Client: The target is the CRISPR-associated protein Cas2 from Alicyclobacillus: MKRFLISAEFHTSSTTRKKVSRLLSSLGEVYQPQESLWIVYSDCTKDEIGKRVLSVMNSQDHVIVTNIGGVYYSGCDKDFNKYLTQHVNQH

The starting design is a 69-residue minibinder: EPFPGYSPFAVFLLKDKKGKDQVLVLFKKDDDDKDDDDDDDYLAVIMPKSNYKPGQKYKKSNFEFYRLN

Modelled complex:
């Protein structure tokens, strides 16, 4: 089981984010601590996830897909930390 | 050095749920051995945009860490 972080910037359509969320949910277990930030547990490869996400995005949108083992954070978004500990930590 | 074994690789703009600007900084593992077959792991660091300065060294003690299980 691999862990991926997906970050996106949407410039043209509010519906694209929902399409990305639905797509990622079909590939594995998904957690969304922010509106355009996903943590995905999947057996897919990084390239497969990237190809599928790009297939639902507009040409003006930007995305990154990467493997991660953890996150350092600062500036204390209480909702972000709470989300991680309540939902992602249960995994 | 704030994140030993890693170098800055990429920076992305984020917004938190309240609409405040943050940055996601990815650090790539410093790996002189090109034959390491482990997936390239990035270290994800999230901070307020006002705290990000290109080339700045960051202290680990200024961050919280969450390990993904």
């Amino acid at each position: 089981m691999k862990r991926f972080l997906i970050s996106a910037e949407f410039h043209t359509s509010s519906t694209t984010r929902k399409k990305v969320s639905r797509l990622l949910s079909s590939l594995g277990e998904v957690y969304q601590p922010q509106e355009s930030l996903w943590i995905v547990y999947s057996d897919c490869t990084k390239d497969e996830i990237g190809k599928r996400v790009l297939s639902v995005m507009n040409s003006q949108d930007h995305v990154i897909v990467t493997n991660i083992g953890g996150v350092y954070y600062s500036g204390c978004d209480k909702d972000f930390n709470k989300y991680l500990t309540q939902h992602v930590n249960q995994h | 050095e704030p994140f030993p074994g890693y170098s800055p690789f990429a920076v992305f703009l984020l917004k938190d749920k309240k609409g405040k600007d943050q940055v996601l900084v990815l650090f790539k593992k410093d790996d002189d051995d090109k034959d390491d077959d482990d997936d390239d792991d990035y270290l994800a660091v999230i901070m307020p945009k006002s705290n990000y300065k290109p080339g700045q060294k960051y202290k680990k003690s200024n961050f919280e860490f969450y390990r993904l299980n």

Where do they meet?

Consultant: Mainly along the target's strand from Gly70 to Ser74. The binder's third and fourth strands both form backbone hydrogen bonds with it, and the fourth also reaches the target helix bearing Leu84, Thr85, Val88 and Asn89. All structures and outcomes here are computed, not measured.

Client: Is the Leu13Pro/Asp36Pro/Glu64His variant a weaker or stronger partner than the start?

Consultant: Stronger, the predictions suggest, so it becomes the incumbent, our best design so far. In the fourth strand, His64 keeps the backbone bond and packing with target Tyr73, but loses glutamate's side-chain hydrogen bonds to target Tyr73 and Asn81. Pro13, in the first strand, only grazes the target, and loop position 36 has no lasting contact before or after. Binder Phe12 gains packing against target Ser7, Ala8 and Glu9, which may help, but no single change can take the credit.

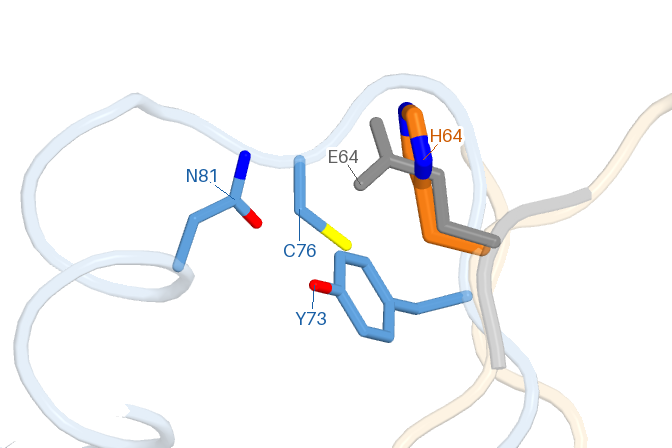
Glu64His beside target Tyr73, Cys76 and Asn81, with the old side chain gray, the new one orange and target residues blue. In every panel, a dashed line is a polar contact in that particular model; the discussion ignores those that don't recur across predictions.

Client: How would you rate His64Gln?

Consultant: Most likely neutral for predicted binding, so His64 stays. Glutamine makes the same backbone bond and packing with target Tyr73, suggesting that a ring is not essential here.

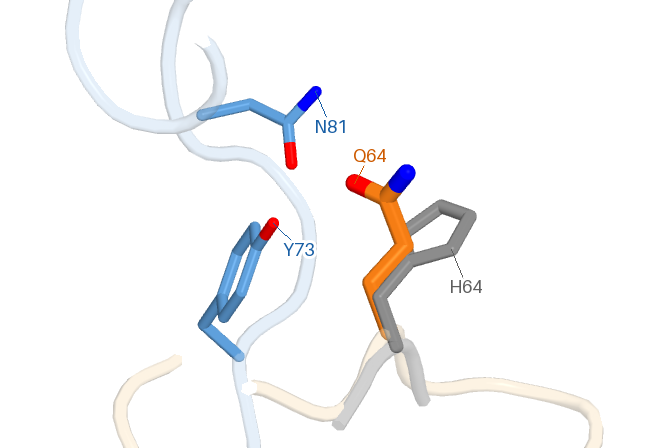
His64Gln with target Tyr73 and Asn81.

Client: What does Ala44Met, in the third strand, do to complex formation?

Consultant: It is predicted to be strongly disfavoured, and no reliable bound arrangement emerges. Ala44 makes a backbone hydrogen bond with target Tyr72. Where backbones pair this closely, there may be room for a methyl group but not for a long side chain.

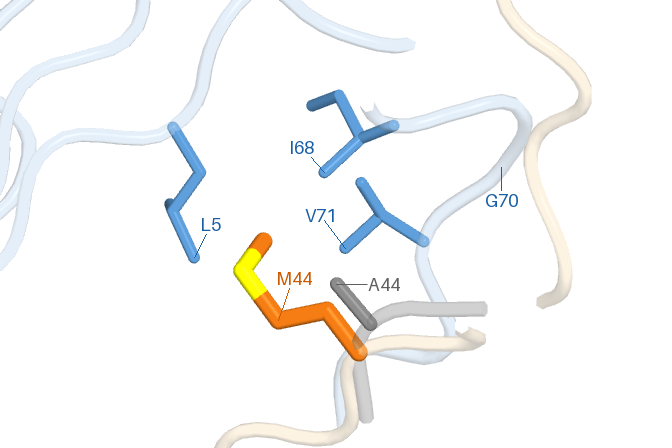
Ala44Met with target Leu5, Ile68, Gly70 and Val71.

Client: Would Tyr66Val, in the fourth strand, make a stronger or weaker candidate?

Consultant: Stronger, going by the predictions, and it is the new incumbent. Tyrosine lies against the target helix and hydrogen-bonds to the backbone of Leu84, Val88 and Asn89. Valine gives up those bonds but keeps the backbone bond to target Val71, still touches the helix, and adds packing against target Val71 and Tyr73. A compact hydrophobic residue that favours strands probably fits better between the target's strand and helix.

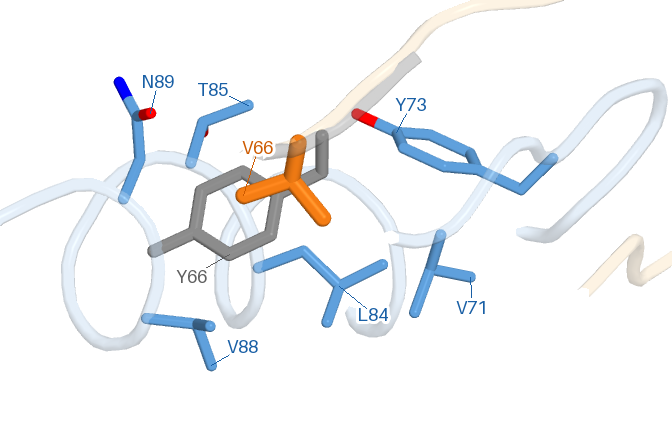
Tyr66Val with target Val71, Tyr73, Leu84, Thr85, Val88 and Asn89.

Client: Does Leu68Met, in the binder's tail, sacrifice binding strength?

Consultant: Yes, a great deal of predicted strength is lost. Leucine nestles among target Arg3, Ile39, Ile68, Gly69, Gly70 and Val88. Methionine keeps the backbone bonds and all of that packing except Gly70, while binder Val66 loses touch with target Val71 and Asn89. These modest differences hardly explain so large a drop, though branched leucine may fill the pocket better than a flexible, unbranched chain.

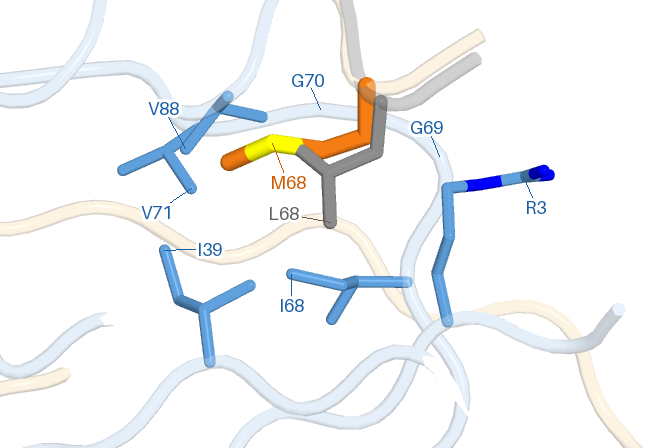
Leu68Met with target Arg3, Ile39, Ile68, Gly69, Gly70, Val71 and Val88.

Client: Is the His64Ile variant a weaker or stronger partner?

Consultant: It is modelled as weaker. The contacts with target Tyr73 persist, though binder Val66 again loses target Val71 and Asn89. Since glutamine is tolerated, this position may prefer a polar side chain, or one that does not branch next to the backbone.

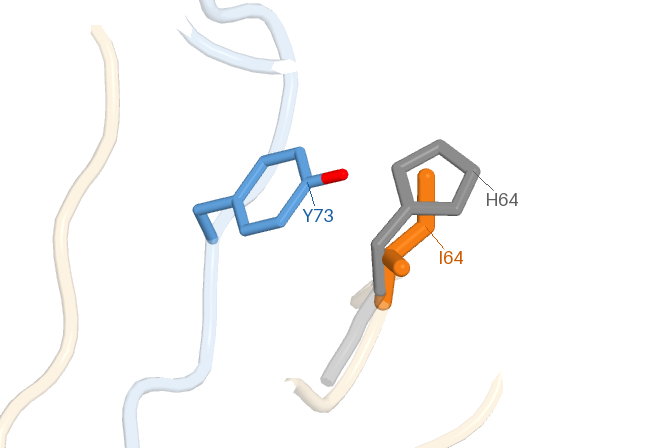
His64Ile with target Tyr73.

Client: How does Arg67Tyr, in the fourth strand, rate?

Consultant: Most likely harmful to predicted binding. Both side chains only brush target Gly69, Gly70, Val88 and Asn89. The ring finds no new packing, and the contacts do not explain the decline.

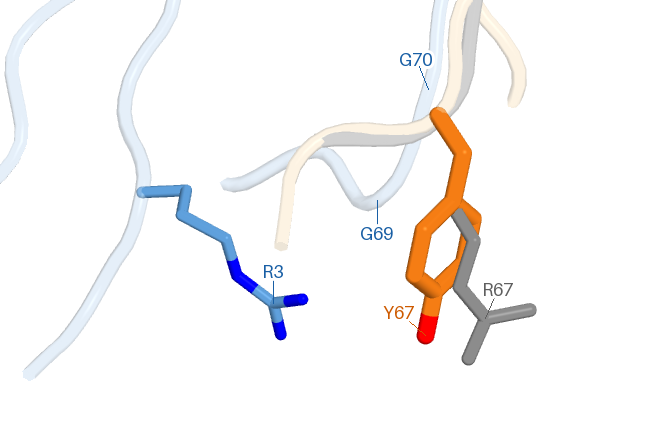
Arg67Tyr with target Arg3, Gly69 and Gly70.

Client: What do you expect from Asn69Trp, at the binder's C-terminus?

Consultant: Complex formation is predicted to be disfavoured. Asparagine sits loosely near target Arg3, Tyr41, Asn89 and His91, whereas tryptophan rests against target Arg3 and Gly69. However, binder Leu68 switches its backbone hydrogen bond from target Arg3 to Tyr41, and binder Val66 loses target Asn89. The bulky ring may gain its contacts by displacing its neighbours.

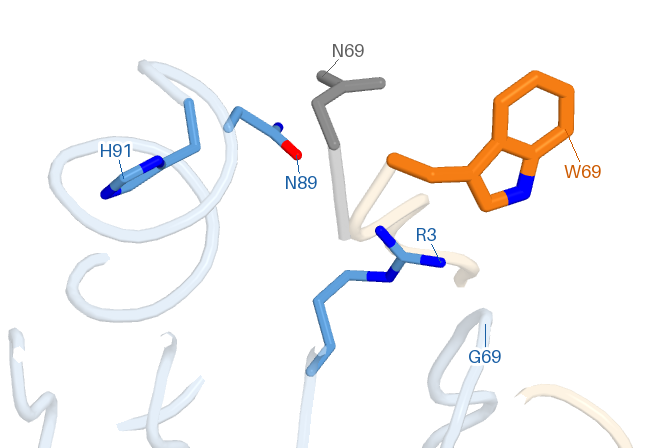
Asn69Trp with target Arg3, Gly69, Asn89 and His91.

Client: Would Leu14Tyr/Phe63Ile/Asn69Tyr be a stronger or weaker candidate?

Consultant: Far weaker in the predictions, with no dependable placement on the target. In the incumbent, first-strand Leu14 and terminal Asn69 make only glancing contact, while Phe63, in the loop before the fourth strand, lies against target Tyr72, Tyr73 and Ser74. Losing that ring is a plausible cause, but the three changes cannot be separated.

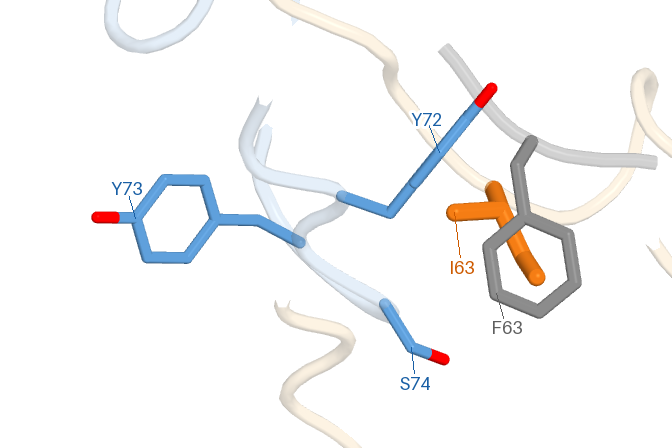
Phe63Ile with target Tyr72, Tyr73 and Ser74.

Client: Does Leu68Trp cost binding strength?

Consultant: Yes, the predicted cost is large, and the complex cannot be modelled with confidence. Tryptophan is probably too big for leucine's place beside target Arg3 and Ile39. Together with the methionine result, this suggests that shape matters here as well as hydrophobicity.

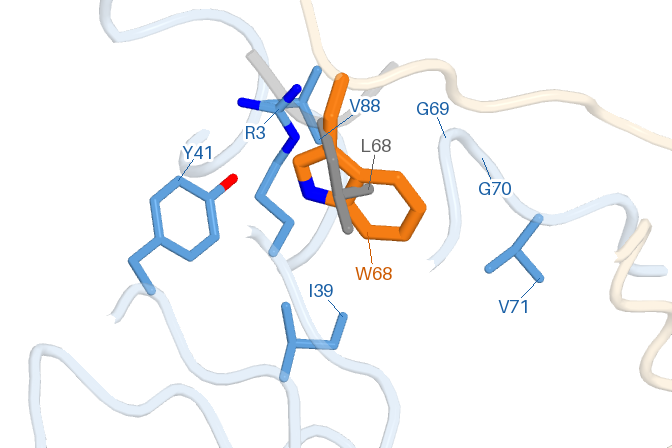
Leu68Trp with target Arg3, Ile39, Tyr41, Gly69, Gly70, Val71 and Val88.

Client: Is Phe65Trp, in the fourth strand, a weaker or stronger partner?

Consultant: Much weaker, as computed. Either ring covers target Gly70, Val71 and Tyr72. With tryptophan, though, binder Asn62 loses its hydrogen bond to target Ser74, and binder Val66 its packing against target Val71. The larger ring may disturb the strand's seating on both sides.

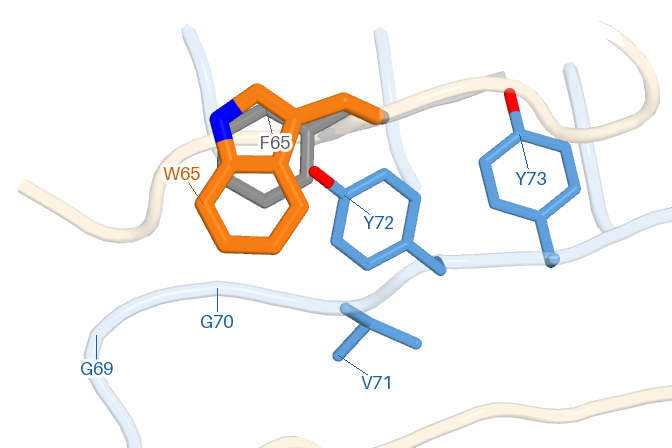
Phe65Trp with target Gly69, Gly70, Val71, Tyr72 and Tyr73.

Client: What is your rating of Val45Trp, in the third strand?

Consultant: Harmful, most likely, according to the predictions. Valine touches only target Tyr72; tryptophan also reaches Tyr73 and Ser74 and hydrogen-bonds to the latter. Meanwhile, binder Leu43 loses target Tyr72, and binder Leu24 loses target Leu5. Despite some new contacts elsewhere, making room for the ring may cost more than it returns.

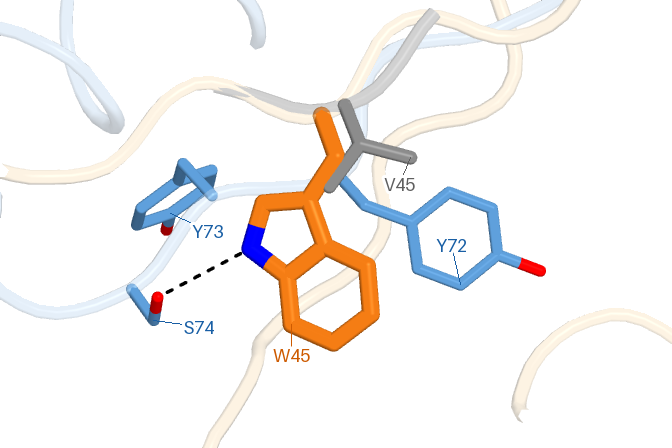
Val45Trp with target Tyr72, Tyr73 and Ser74.

Client: How should Arg67Asp affect complex formation?

Consultant: The complex is predicted to be disfavoured. Aspartate, like arginine, only skims the target near Gly69 and Gly70, and distant binder Phe12 loses its packing against target Ser7, Ala8 and Glu9. Both replacements for Arg67 fare worse, so its length or positive charge may matter, although no salt bridge to the target accounts for this.

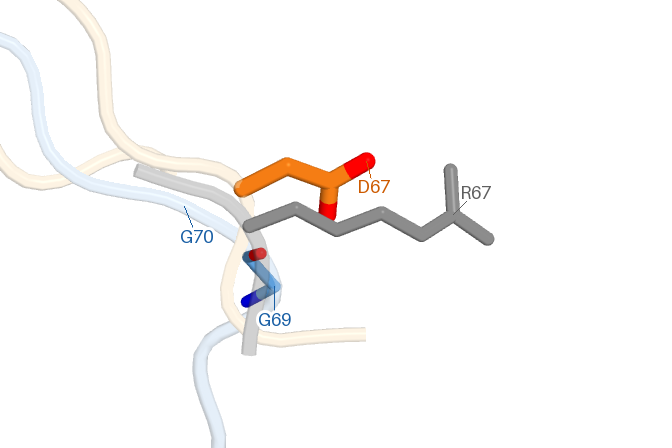
Arg67Asp with target Gly69 and Gly70.

Client: Would Leu14Phe/Ala44Lys/Phe63Tyr make a stronger or weaker candidate?

Consultant: A far weaker one is predicted, with no trustworthy bound structure. Lysine puts a long, charged chain where Ala44 pairs with target Tyr72, which fits the crowding inferred for methionine. Still, the added ring at peripheral position 14, or the added hydroxyl at 63 near target Tyr72 to Ser74, could contribute.

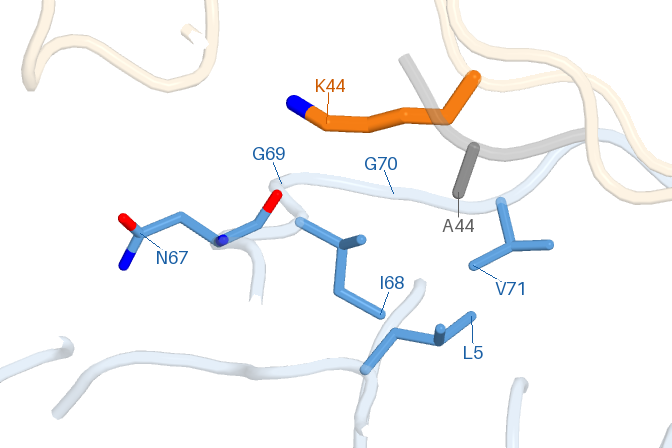
Ala44Lys with target Leu5, Asn67, Ile68, Gly69, Gly70 and Val71.

Client: Does Asp39Pro, in the acidic loop before the third strand, sacrifice strength?

Consultant: No, predicted strength improves, and this variant becomes the incumbent. Aspartate only grazes target Asn67, whereas Pro39 makes a backbone hydrogen bond with target Gly69, necessarily through its carbonyl. Binder Tyr42 gains packing against target Asn67, and binder Lys15 a hydrogen bond to target Gln34, though a few contacts elsewhere lapse. Proline restricts the backbone and may hold this loop in a shape that extends the strand pairing.

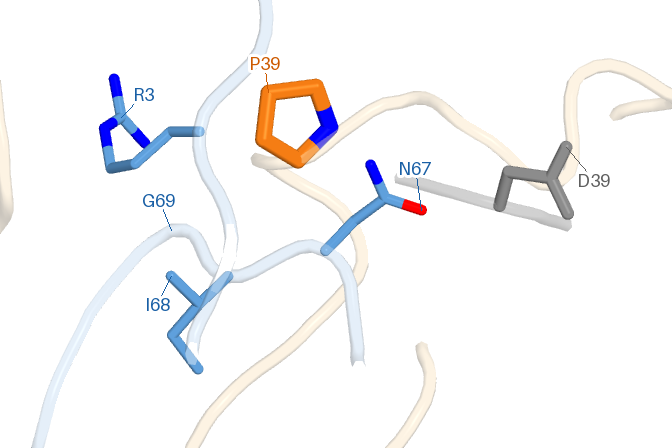
Asp39Pro with target Arg3, Asn67, Ile68 and Gly69, the old binder overlaid on the new pose.

Client: Is Gln22Arg, in the second strand, a weaker or stronger partner?

Consultant: Weaker, by prediction. Glutamine hydrogen-bonds to target Gln34, while arginine bonds to the backbone of target Ser74 instead. Binder Lys15 also loses its bond to target Gln34, and binder Asn69 its bond to target Arg3. The new link apparently does not make up for releasing Gln34.

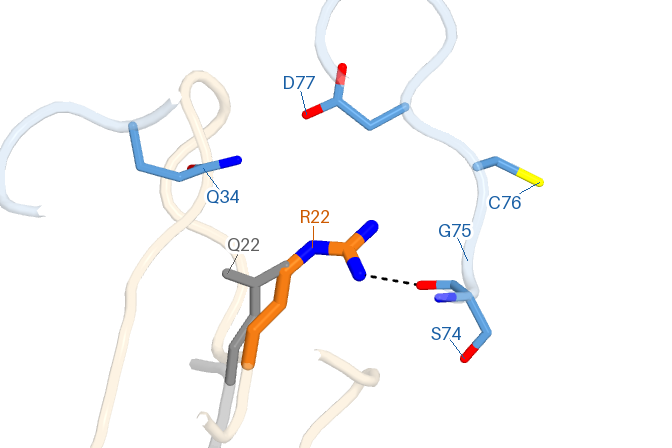
Gln22Arg with target Gln34, Ser74, Gly75, Cys76 and Asp77.

Client: Which design comes out best overall?

Consultant: The one carrying Leu13Pro/Asp36Pro/Asp39Pro/Glu64His/Tyr66Val, which is predicted to bind far better than the start, with a confidently modelled interface. Its sequence is: EPFPGYSPFAVFPLKDKKGKDQVLVLFKKDDDDKDPDDPDDYLAVIMPKSNYKPGQKYKKSNFHFVRLN

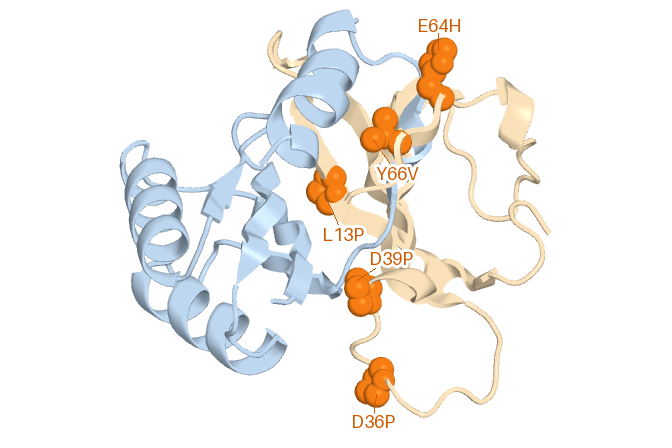
The final complex, with the target pale blue, the binder pale orange and side chains that differ from the start as orange spheres.

Client: So what does this target want from a binder?

Consultant: The predictions favour backbone pairing along target Gly69 to Ser74, supplied by binder Pro39, Tyr42, Ala44 and Ile46, together with His64, Val66 and Leu68. Around that pairing they favour closely fitted side chains: small alanine at 44, valine at 45 against target Tyr72, phenylalanine at 65 over target Gly70 to Tyr72, compact valine at 66 toward the helix, and leucine at 68 beside target Arg3 and Ile39. Binder Phe63 and Phe12 add aromatic packing, though neither is tested alone.

At the edges, they favour proline at 39, histidine or glutamine at 64, glutamine at 22 for target Gln34, and keeping Arg67 and Asn69. They argue against long side chains at 44, methionine at 68, isoleucine at 64, and tryptophan at 45, 65, 68 or 69. On this surface, extra bulk can add contacts and still lower predicted binding.